Q: A loop arginine stands out at this site on YtrA, an HTH-type transcriptional repressor from a Verrucomicrobiota bacterium. What meets it in the starting antibody Fv?

Target: MTAMLRIDLASSVPVYEQIADGLRAEFVAATFQPGERLPTVRALAIDLGIHHNTVAQAYRQLAAEGWIELRRHHGAMAKPRSLPATPATSPDLFTRSLRELLAKALAGGVSRGLLARELSNAARRLDEGGL

Starting Fv: VH: DVQLQESGPSLVKPSQTLSLTCSVTGDSISFNRWSWIRKFPGNRLEYMGYVQYDGDTHYNPSLKSRISITRDTSKNQYYLDLNSVTTEDTATYYCANYYSKYWGQGTLVTVSA VL: DIVLTQSPATLSVTPGNSVSLSCRASQSVNFYLHWYQQKSHESPRLLIKAASLRVSGIPSRFSGSGSGTDFTLSINSVETEDFGMYFCQQVLQLPATFGGGTKLEIK

Predicted complex (target, then binder):
């Protein structure tokens, strides 16, 4: 099993999202060369001990976000750009977008304590070179 | 933690094949890329190539006619074969995972008549 | 092949001072550039991934910047254990070439 992906079956985060998050962090870190072929859906599912549909869902999400290209008969390939579909962001635009996200979460009933904990966890992951 | 260890002869005669083994512990070689890198006298590093999870290989074009990288997943080992060596192939050979976080200690191979 | 040119070839510094090491690519490698340290008799040690992402366990005095063709590794307040060779590597396209290295030595 690769050290790149850790799946926590006890987490409330769906497994396909955990896979997508782990791979996003690796794309940001330039782990995959552009044009590199990722493991097939089946191969990764066997390696992680999970159903192939879960991996396929993660790959489709990553493709929709522009991280990989799905090709008939060739599986998934890393794309040369790691930027998300969102336009280029200044620090000021990022800060405003973050505030909007937090406000929406609070309005939707997410507790302040949970949000603070998640932000602290995200900061720690960034310090470790991940997401 | 992951450890890589090179093994093989330290002296090879010109025109022979240089053969090295990388033994990996603490992780499976069935996923990711596993590479060979060499360092010449004078501190020049050369990326030689890699083998990936499905056995496919990619080689530095300067070595393509002479290099072969293979693996044995049941032994958790991968191998370097470099054919038709000359004294210019004298170098310290490293195995490393593709993420370049884990490197073997390196093994000096001298090519000399 | 993408050529990486590192300068200076040798950099002498008194511990406590700060330095910057340059890596210039013959064509754009975007952010696909890694930095390594190699001390005498040791294997290379990955410091920085993707131009600017410090590897876990690397001291905060190391930082990377740049994109495209011009990249810099900065070391704030150099310590005695920092002396050795520093290499950049592009990982945009095969072969994943290395720069020629910069030797950091005590002044």
């Amino acid at each position: 099993m690769t050290a790149m992906l850790r799946i926590d079956l006890a987490s409330s985060v769906p497994v396909y999202e955990q896979i997508a998050d782990g791979l996003r962090a690796e794309f940001v870190a330039a782990t995959f060369q552009p044009g590199e072929r990722l493991p097939t859906v089946r191969a990764l599912a066997i390696d992680l001990g999970i159903h192939h549909n879960t991996v396929a869902q993660a790959y489709r999400q990553l493709a929709a976000e522009g991280w990989i290209e799905l090709r008939r008969h060739h599986g998934a390939m890393a794309k040369p750009r790691s930027l998300p579909a969102t336009p280029a962001t200044s620090p000021d635009l990022f800060t405003r977008s973050l505030r909007e996200l937090l406000a929406k979460a609070l309005a939707g009933g997410v507790s302040r304590g949970l949000l603070a904990r998640e932000l602290s966890n995200a900061a720690r992951r960034l310090d470790e070179g991940g997401l | 933690d992951v450890q890589l260890q090179e093994s093989g002869p330290s002296l090879v005669k010109p025109s022979q094949t240089l053969s090295l083994t990388c033994s990996v512990t603490g992780d499976s070689i069935s996923f990711n890329r596993w590479s060979w890198i060499r360092k010449f006298p004078g501190n020049r590093l050369e990326y030689m190539g890699y083998v990936q999870y499905d056995g496919d290989t990619h080689y530095n074009p300067s070595l393509k006619s002479r290099i072969s990288i293979t693996r044995d997943t049941s032994k958790n080992q991968y191998y370097l074969d470099l054919n038709s060596v000359t004294t210019e192939d004298t170098a310290t050979y490293y195995c490393a995972n593709y993420y370049s976080k884990y490197w073997g200690q390196g093994t000096l191979v001298t090519v000399s008549a | 092949d993408i050529v990486l040119t590192q300068s200076p070839a040798t950099l002498s510094v008194t511990p406590g001072n700060s330095v910057s090491l340059s890596c210039r690519a013959s064509q754009s490698v975007n952010f696909y550039l890694h930095w390594y340290q190699q001390k005498s008799h040791e294997s290379p040690r990955l410091l920085i991934k993707a131009a600017s992402l410090r590897v876990s366990g690397i001291p905060s005095r190391f930082s990377g910047s740049g994109s495209g063709t011009d990249f810099t590794l900065s070391i704030n307040s150099v310590e005695t254990e920092d002396f050795g060779m520093y290499f950049c590597q592009q990982v945009l396209q095969l072969p994943a070439t290395f720069g020629g290295g910069t030797k950091l030595e005590i002044k």

A: Heavy Asp54 and Asp56 both form salt bridges with that residue, target Arg37. Numbering is sequential along each chain, and each variant is compared with the baseline, the best design so far. All structures and effects on binding here are computed, not measured.

Q: What do heavy Y50P, light Y32R and light R54K do?

A: They are predicted to be strongly deleterious, leaving no reliable pose. Light Tyr32, in CDR-L1, normally rests against target Ala30 and Pro34, while the other two only graze the target. Losing that ring may matter, though proline could also distort CDR-H2.

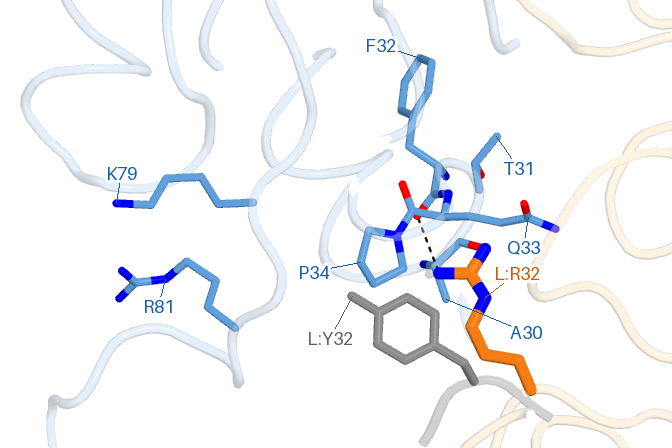
Light Y32R near target Ala30 and Pro34, with the old side chain gray, the new orange and target residues blue. Here and below, any dashes link polar atoms that lie close in one sampled model; a bond that most other predictions lack is treated as absent in the text.

Q: And light H34N alone?

A: The prediction is sharply deleterious, with no dependable placement. This CDR-L1 histidine packs against target Ala30, and the smaller asparagine probably cannot fill its space.

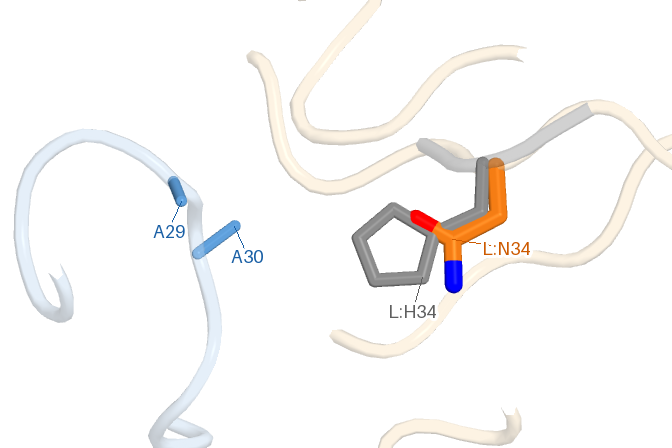
Light H34N overlaid on the earlier pose, beside target Ala29 and Ala30.

Q: How about heavy F31L, heavy Y99N and light F31L?

A: Together they are predicted to be highly deleterious, and the pose becomes uncertain. Three rings go at once: heavy Phe31 (CDR-H1) from target Thr2, Met4, Pro39 and Leu44, heavy Tyr99 (CDR-H3) from Met4 and Thr31, and light Phe31 (CDR-L1) from Ala30. No single loss can be blamed.

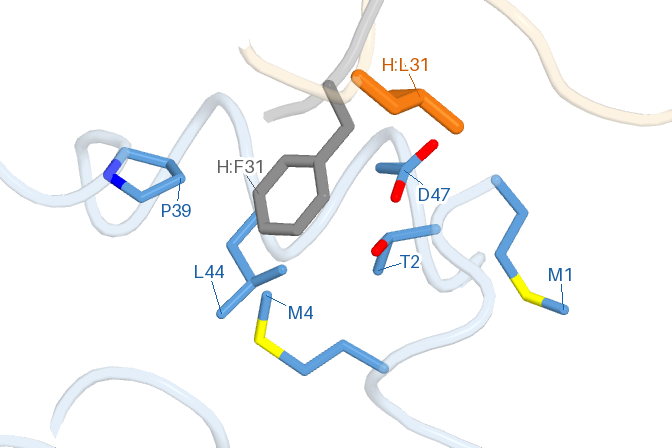
Heavy F31L overlaid on the earlier pose, near target Met4, Pro39 and Leu44.

Q: What about heavy S28H, heavy F31Y and light Y32F?

A: A large deleterious effect is predicted, with no convincing pose. Heavy Ser28, in CDR-H1, has no lasting contact to lose. The other changes add a hydroxyl at a largely nonpolar target patch and remove one near target Pro34; either might be costly.

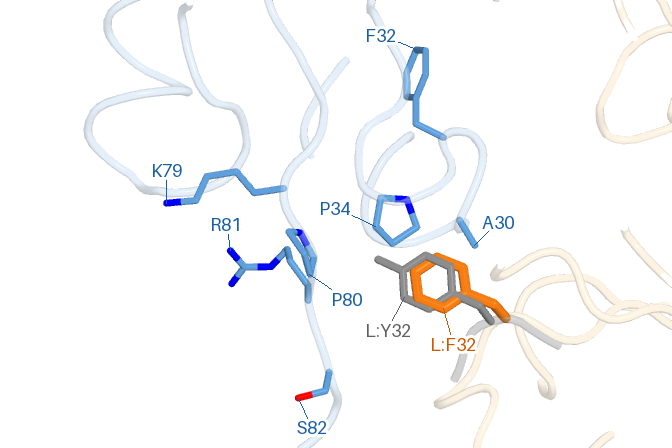
Light Y32F near target Ala30, Pro34 and Arg81.

Q: And heavy D27N, heavy Y99N and light K49Y?

A: This variant is predicted to be deleterious. Heavy Asn27 gains packing on target Met4, and light Tyr49, in the framework, adds Met1 to its Ala29 contact. But heavy Asn99 only brushes the target, light His34 leaves Ala30, and light Leu53 leaves Ala29. Those losses plausibly outweigh the gains.

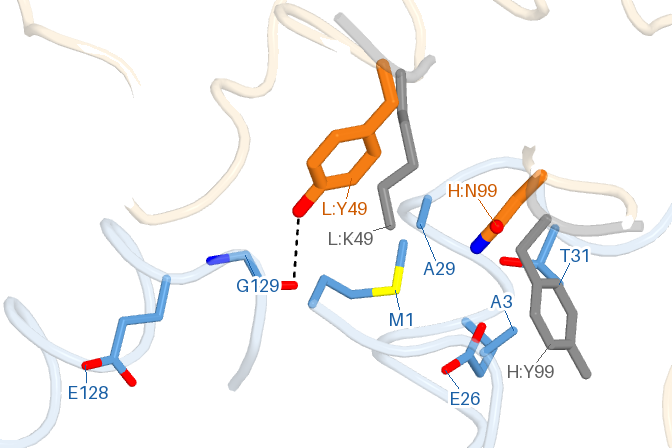
Heavy Y99N and light K49Y near target Met1, Ala29 and Thr31.

Q: What happens with heavy S30V, F31L and Y98N?

A: The set is predicted to be beneficial and becomes the baseline. Heavy Leu31 keeps target Pro39 and Leu44, trading Thr2 and Met4 for Met1, Ala43 and Asp47; its flexible side chain may suit this helix surface. Heavy Val30 makes no steady contact, and heavy Asn98, in CDR-H3, gives up the tyrosine's packing on Gln33.

Elsewhere, heavy Gln52 gains a hydrogen bond to target Arg37's backbone, and light Lys49 gains a salt bridge to Glu26 and a hydrogen bond to Thr31. The three changes share the credit.

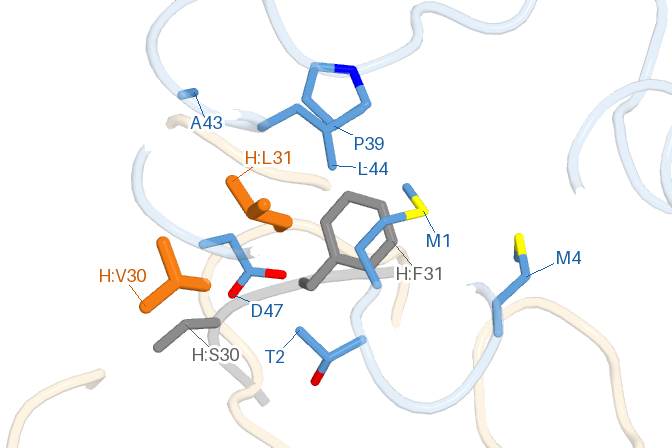
Heavy F31L and S30V near target Pro39, Ala43, Leu44 and Asp47.

Q: How do heavy L31I, light Y32L and light V91G fare?

A: They are predicted to be severely deleterious, with no trustworthy pose. Light Tyr32 now also hydrogen-bonds to target Arg81's backbone, which leucine's side chain cannot do. Isoleucine's earlier branch may fit poorly against Pro39 and Leu44, and glycine could loosen CDR-L3, where light Val91 only skims the target.

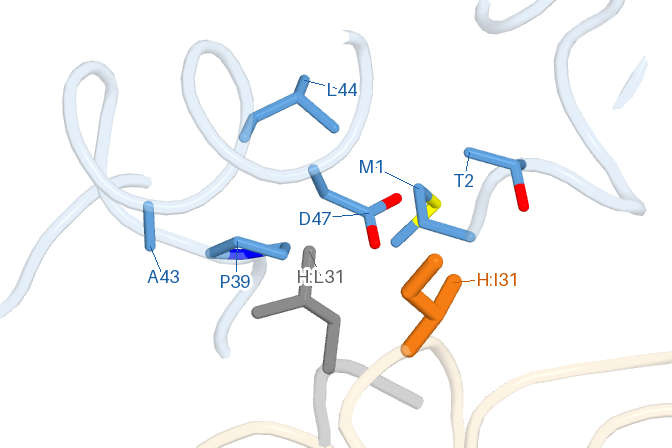
Heavy L31I overlaid on the earlier pose, near target Pro39 and Leu44.

Q: And heavy R33Y with light N30D and Y32V?

A: The predicted effect is strongly deleterious, and placement is unresolved. Tyrosine cannot replace the salt bridge from heavy Arg33, in CDR-H1, to target Glu36, and valine lacks light Tyr32's ring and hydroxyl. Light Asn30 only grazes Arg81.

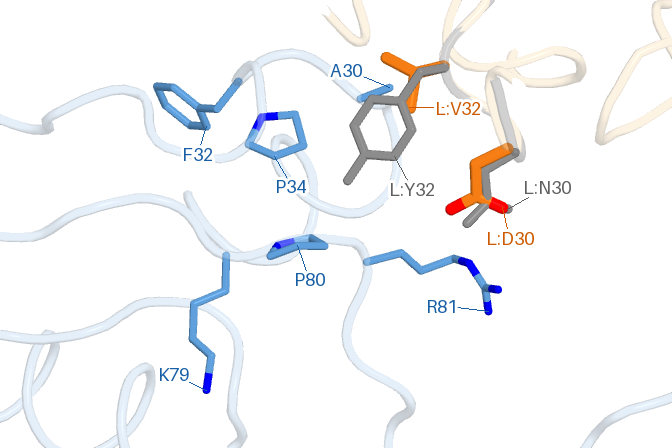
Light Y32V and N30D overlaid on the earlier pose, near target Pro34 and Arg81.

Q: What does light Y32G do by itself?

A: It is predicted to be highly deleterious, again without a reliable pose. Glycine offers no side chain for target Ala30, Pro34 or Arg81's backbone. This isolates the tyrosine's importance, though not whether ring or hydroxyl matters more.

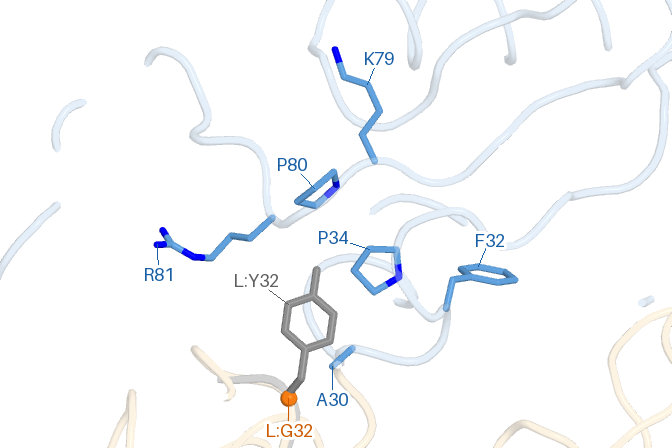
Light Y32G overlaid on the earlier pose, near target Ala30, Pro34 and Arg81.

Q: What about heavy L31T, N32E and D54S?

A: The combination is predicted to be deleterious. Heavy Thr31 hydrogen-bonds to target Asp47, and both it and heavy Glu32 bond to Met1's backbone, but leucine's packing on Pro39, Ala43 and Leu44 disappears. Heavy Ser54 loses the aspartate's now faint contact with Arg37, and heavy Asp27 sits near the like-charged Asp47. The new polar bonds apparently do not compensate.

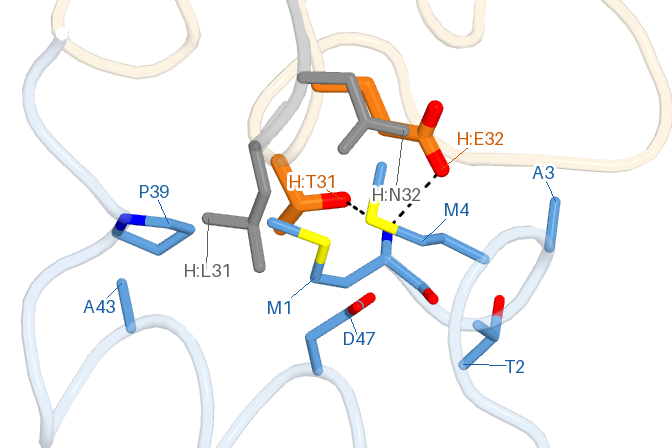
Heavy L31T and N32E near target Met1, Pro39 and Asp47.

Q: And light N30Q, V91I and L94R?

A: These are predicted to be neutral, so the baseline stays. In CDR-L3, light Ile91's backbone and light Arg94 turn glancing contacts with target Gln33 into hydrogen bonds, while light Gln30 remains peripheral. The added bonds may merely replace bonds to water.

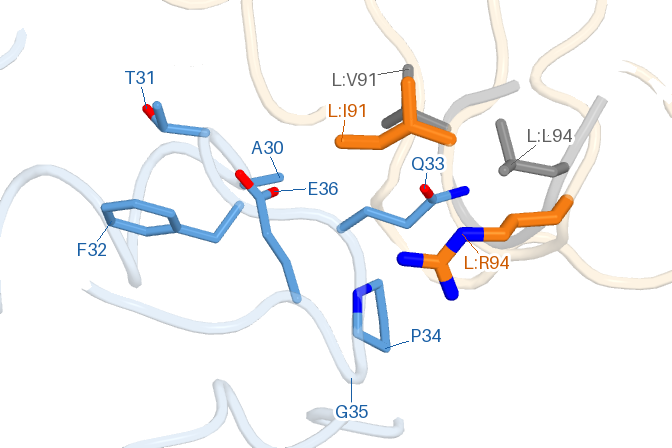
Light V91I and L94R near target Gln33 and Pro34.

Q: How about heavy L31F, N32D and Q52E?

A: They are predicted to be markedly deleterious, with no credible pose. Phenylalanine is tolerated at heavy 31 in the starting design, so suspicion also falls on the new charges. Heavy Asp32 replaces an asparagine that grazes target Met1, and heavy Glu52, in CDR-H2, replaces the amide bonded to Arg37's backbone, near the acidic Glu36.

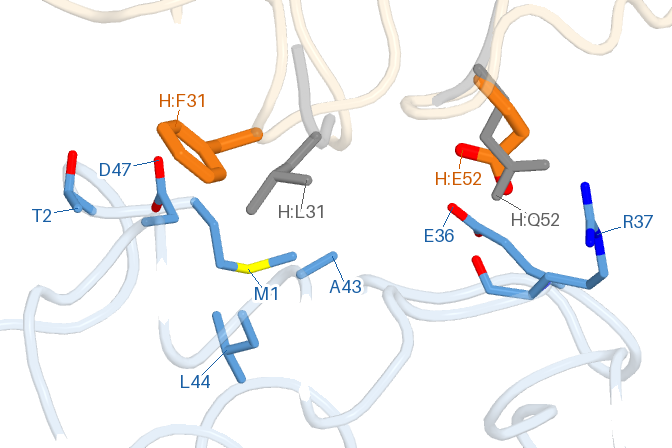
Heavy L31F and Q52E overlaid on the earlier pose, near target Glu36, Arg37 and Leu44.

Q: What does heavy I29T do?

A: This change is predicted to be beneficial and joins the baseline. The CDR-H1 isoleucine has no stable contact, whereas threonine hydrogen-bonds to target Asp47. Heavy Val30 now packs on Pro39 and Leu44 and bonds to Asp47 through its backbone, while heavy Leu31 releases Met1 and Asp47. The hydroxyl seems to reseat the loop against the helix.

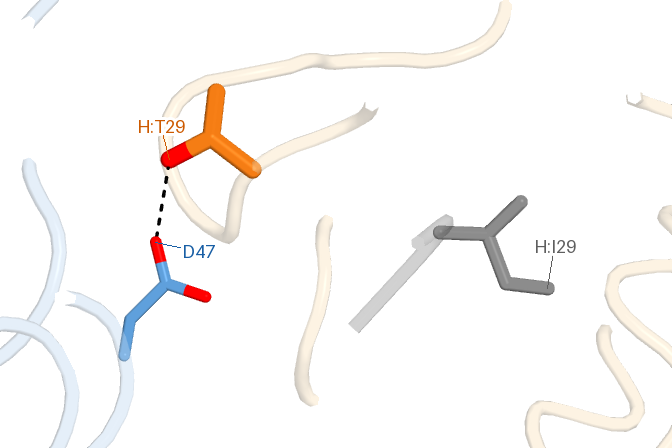
Heavy I29T beside target Asp47, with the old binder overlaid on the new pose.

Q: And light A96S?

A: The prediction is neutral, and the change is not kept. This CDR-L3 position goes from no steady contact to brushing target Gln33, probably too little to matter.

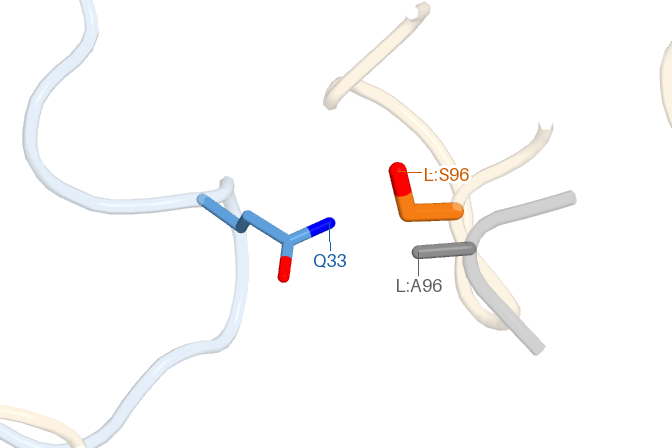
Light A96S beside target Gln33.

Q: Which design comes out best?

A: The one carrying heavy I29T, S30V, F31L and Y98N. It is predicted to be far better than the start, with moderate confidence in its interface.

Its sequence is VH: DVQLQESGPSLVKPSQTLSLTCSVTGDSTVLNRWSWIRKFPGNRLEYMGYVQYDGDTHYNPSLKSRISITRDTSKNQYYLDLNSVTTEDTATYYCANNYSKYWGQGTLVTVSA VL: DIVLTQSPATLSVTPGNSVSLSCRASQSVNFYLHWYQQKSHESPRLLIKAASLRVSGIPSRFSGSGSGTDFTLSINSVETEDFGMYFCQQVLQLPATFGGGTKLEIK

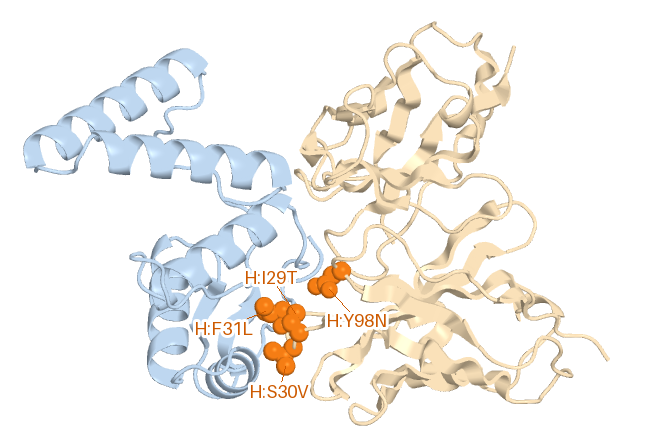
The final complex, with the target pale blue, the binder pale orange and changed side chains as orange spheres.

Q: What does this target want from a binder?

A: The predictions favor a hydroxyl at heavy 29 for target Asp47, followed by nonpolar valine and leucine at heavy 30 and 31 against Pro39 and Leu44. They also favor light Tyr32 against Ala30, Pro34 and Arg81's backbone, and light His34 against Ala30.

The best model retains heavy Arg33 for Glu36, heavy Gln52, Asp54 and Asp56 for Arg37, and heavy Tyr99 and light Lys49 around Thr31, though none is tested alone. Extra bonds to Gln33 bring no predicted gain. The predictions argue against shrinking light Tyr32 or His34 and, less certainly, against trading heavy-chain nonpolar packing for polar groups or adding acids at heavy 32 and 52.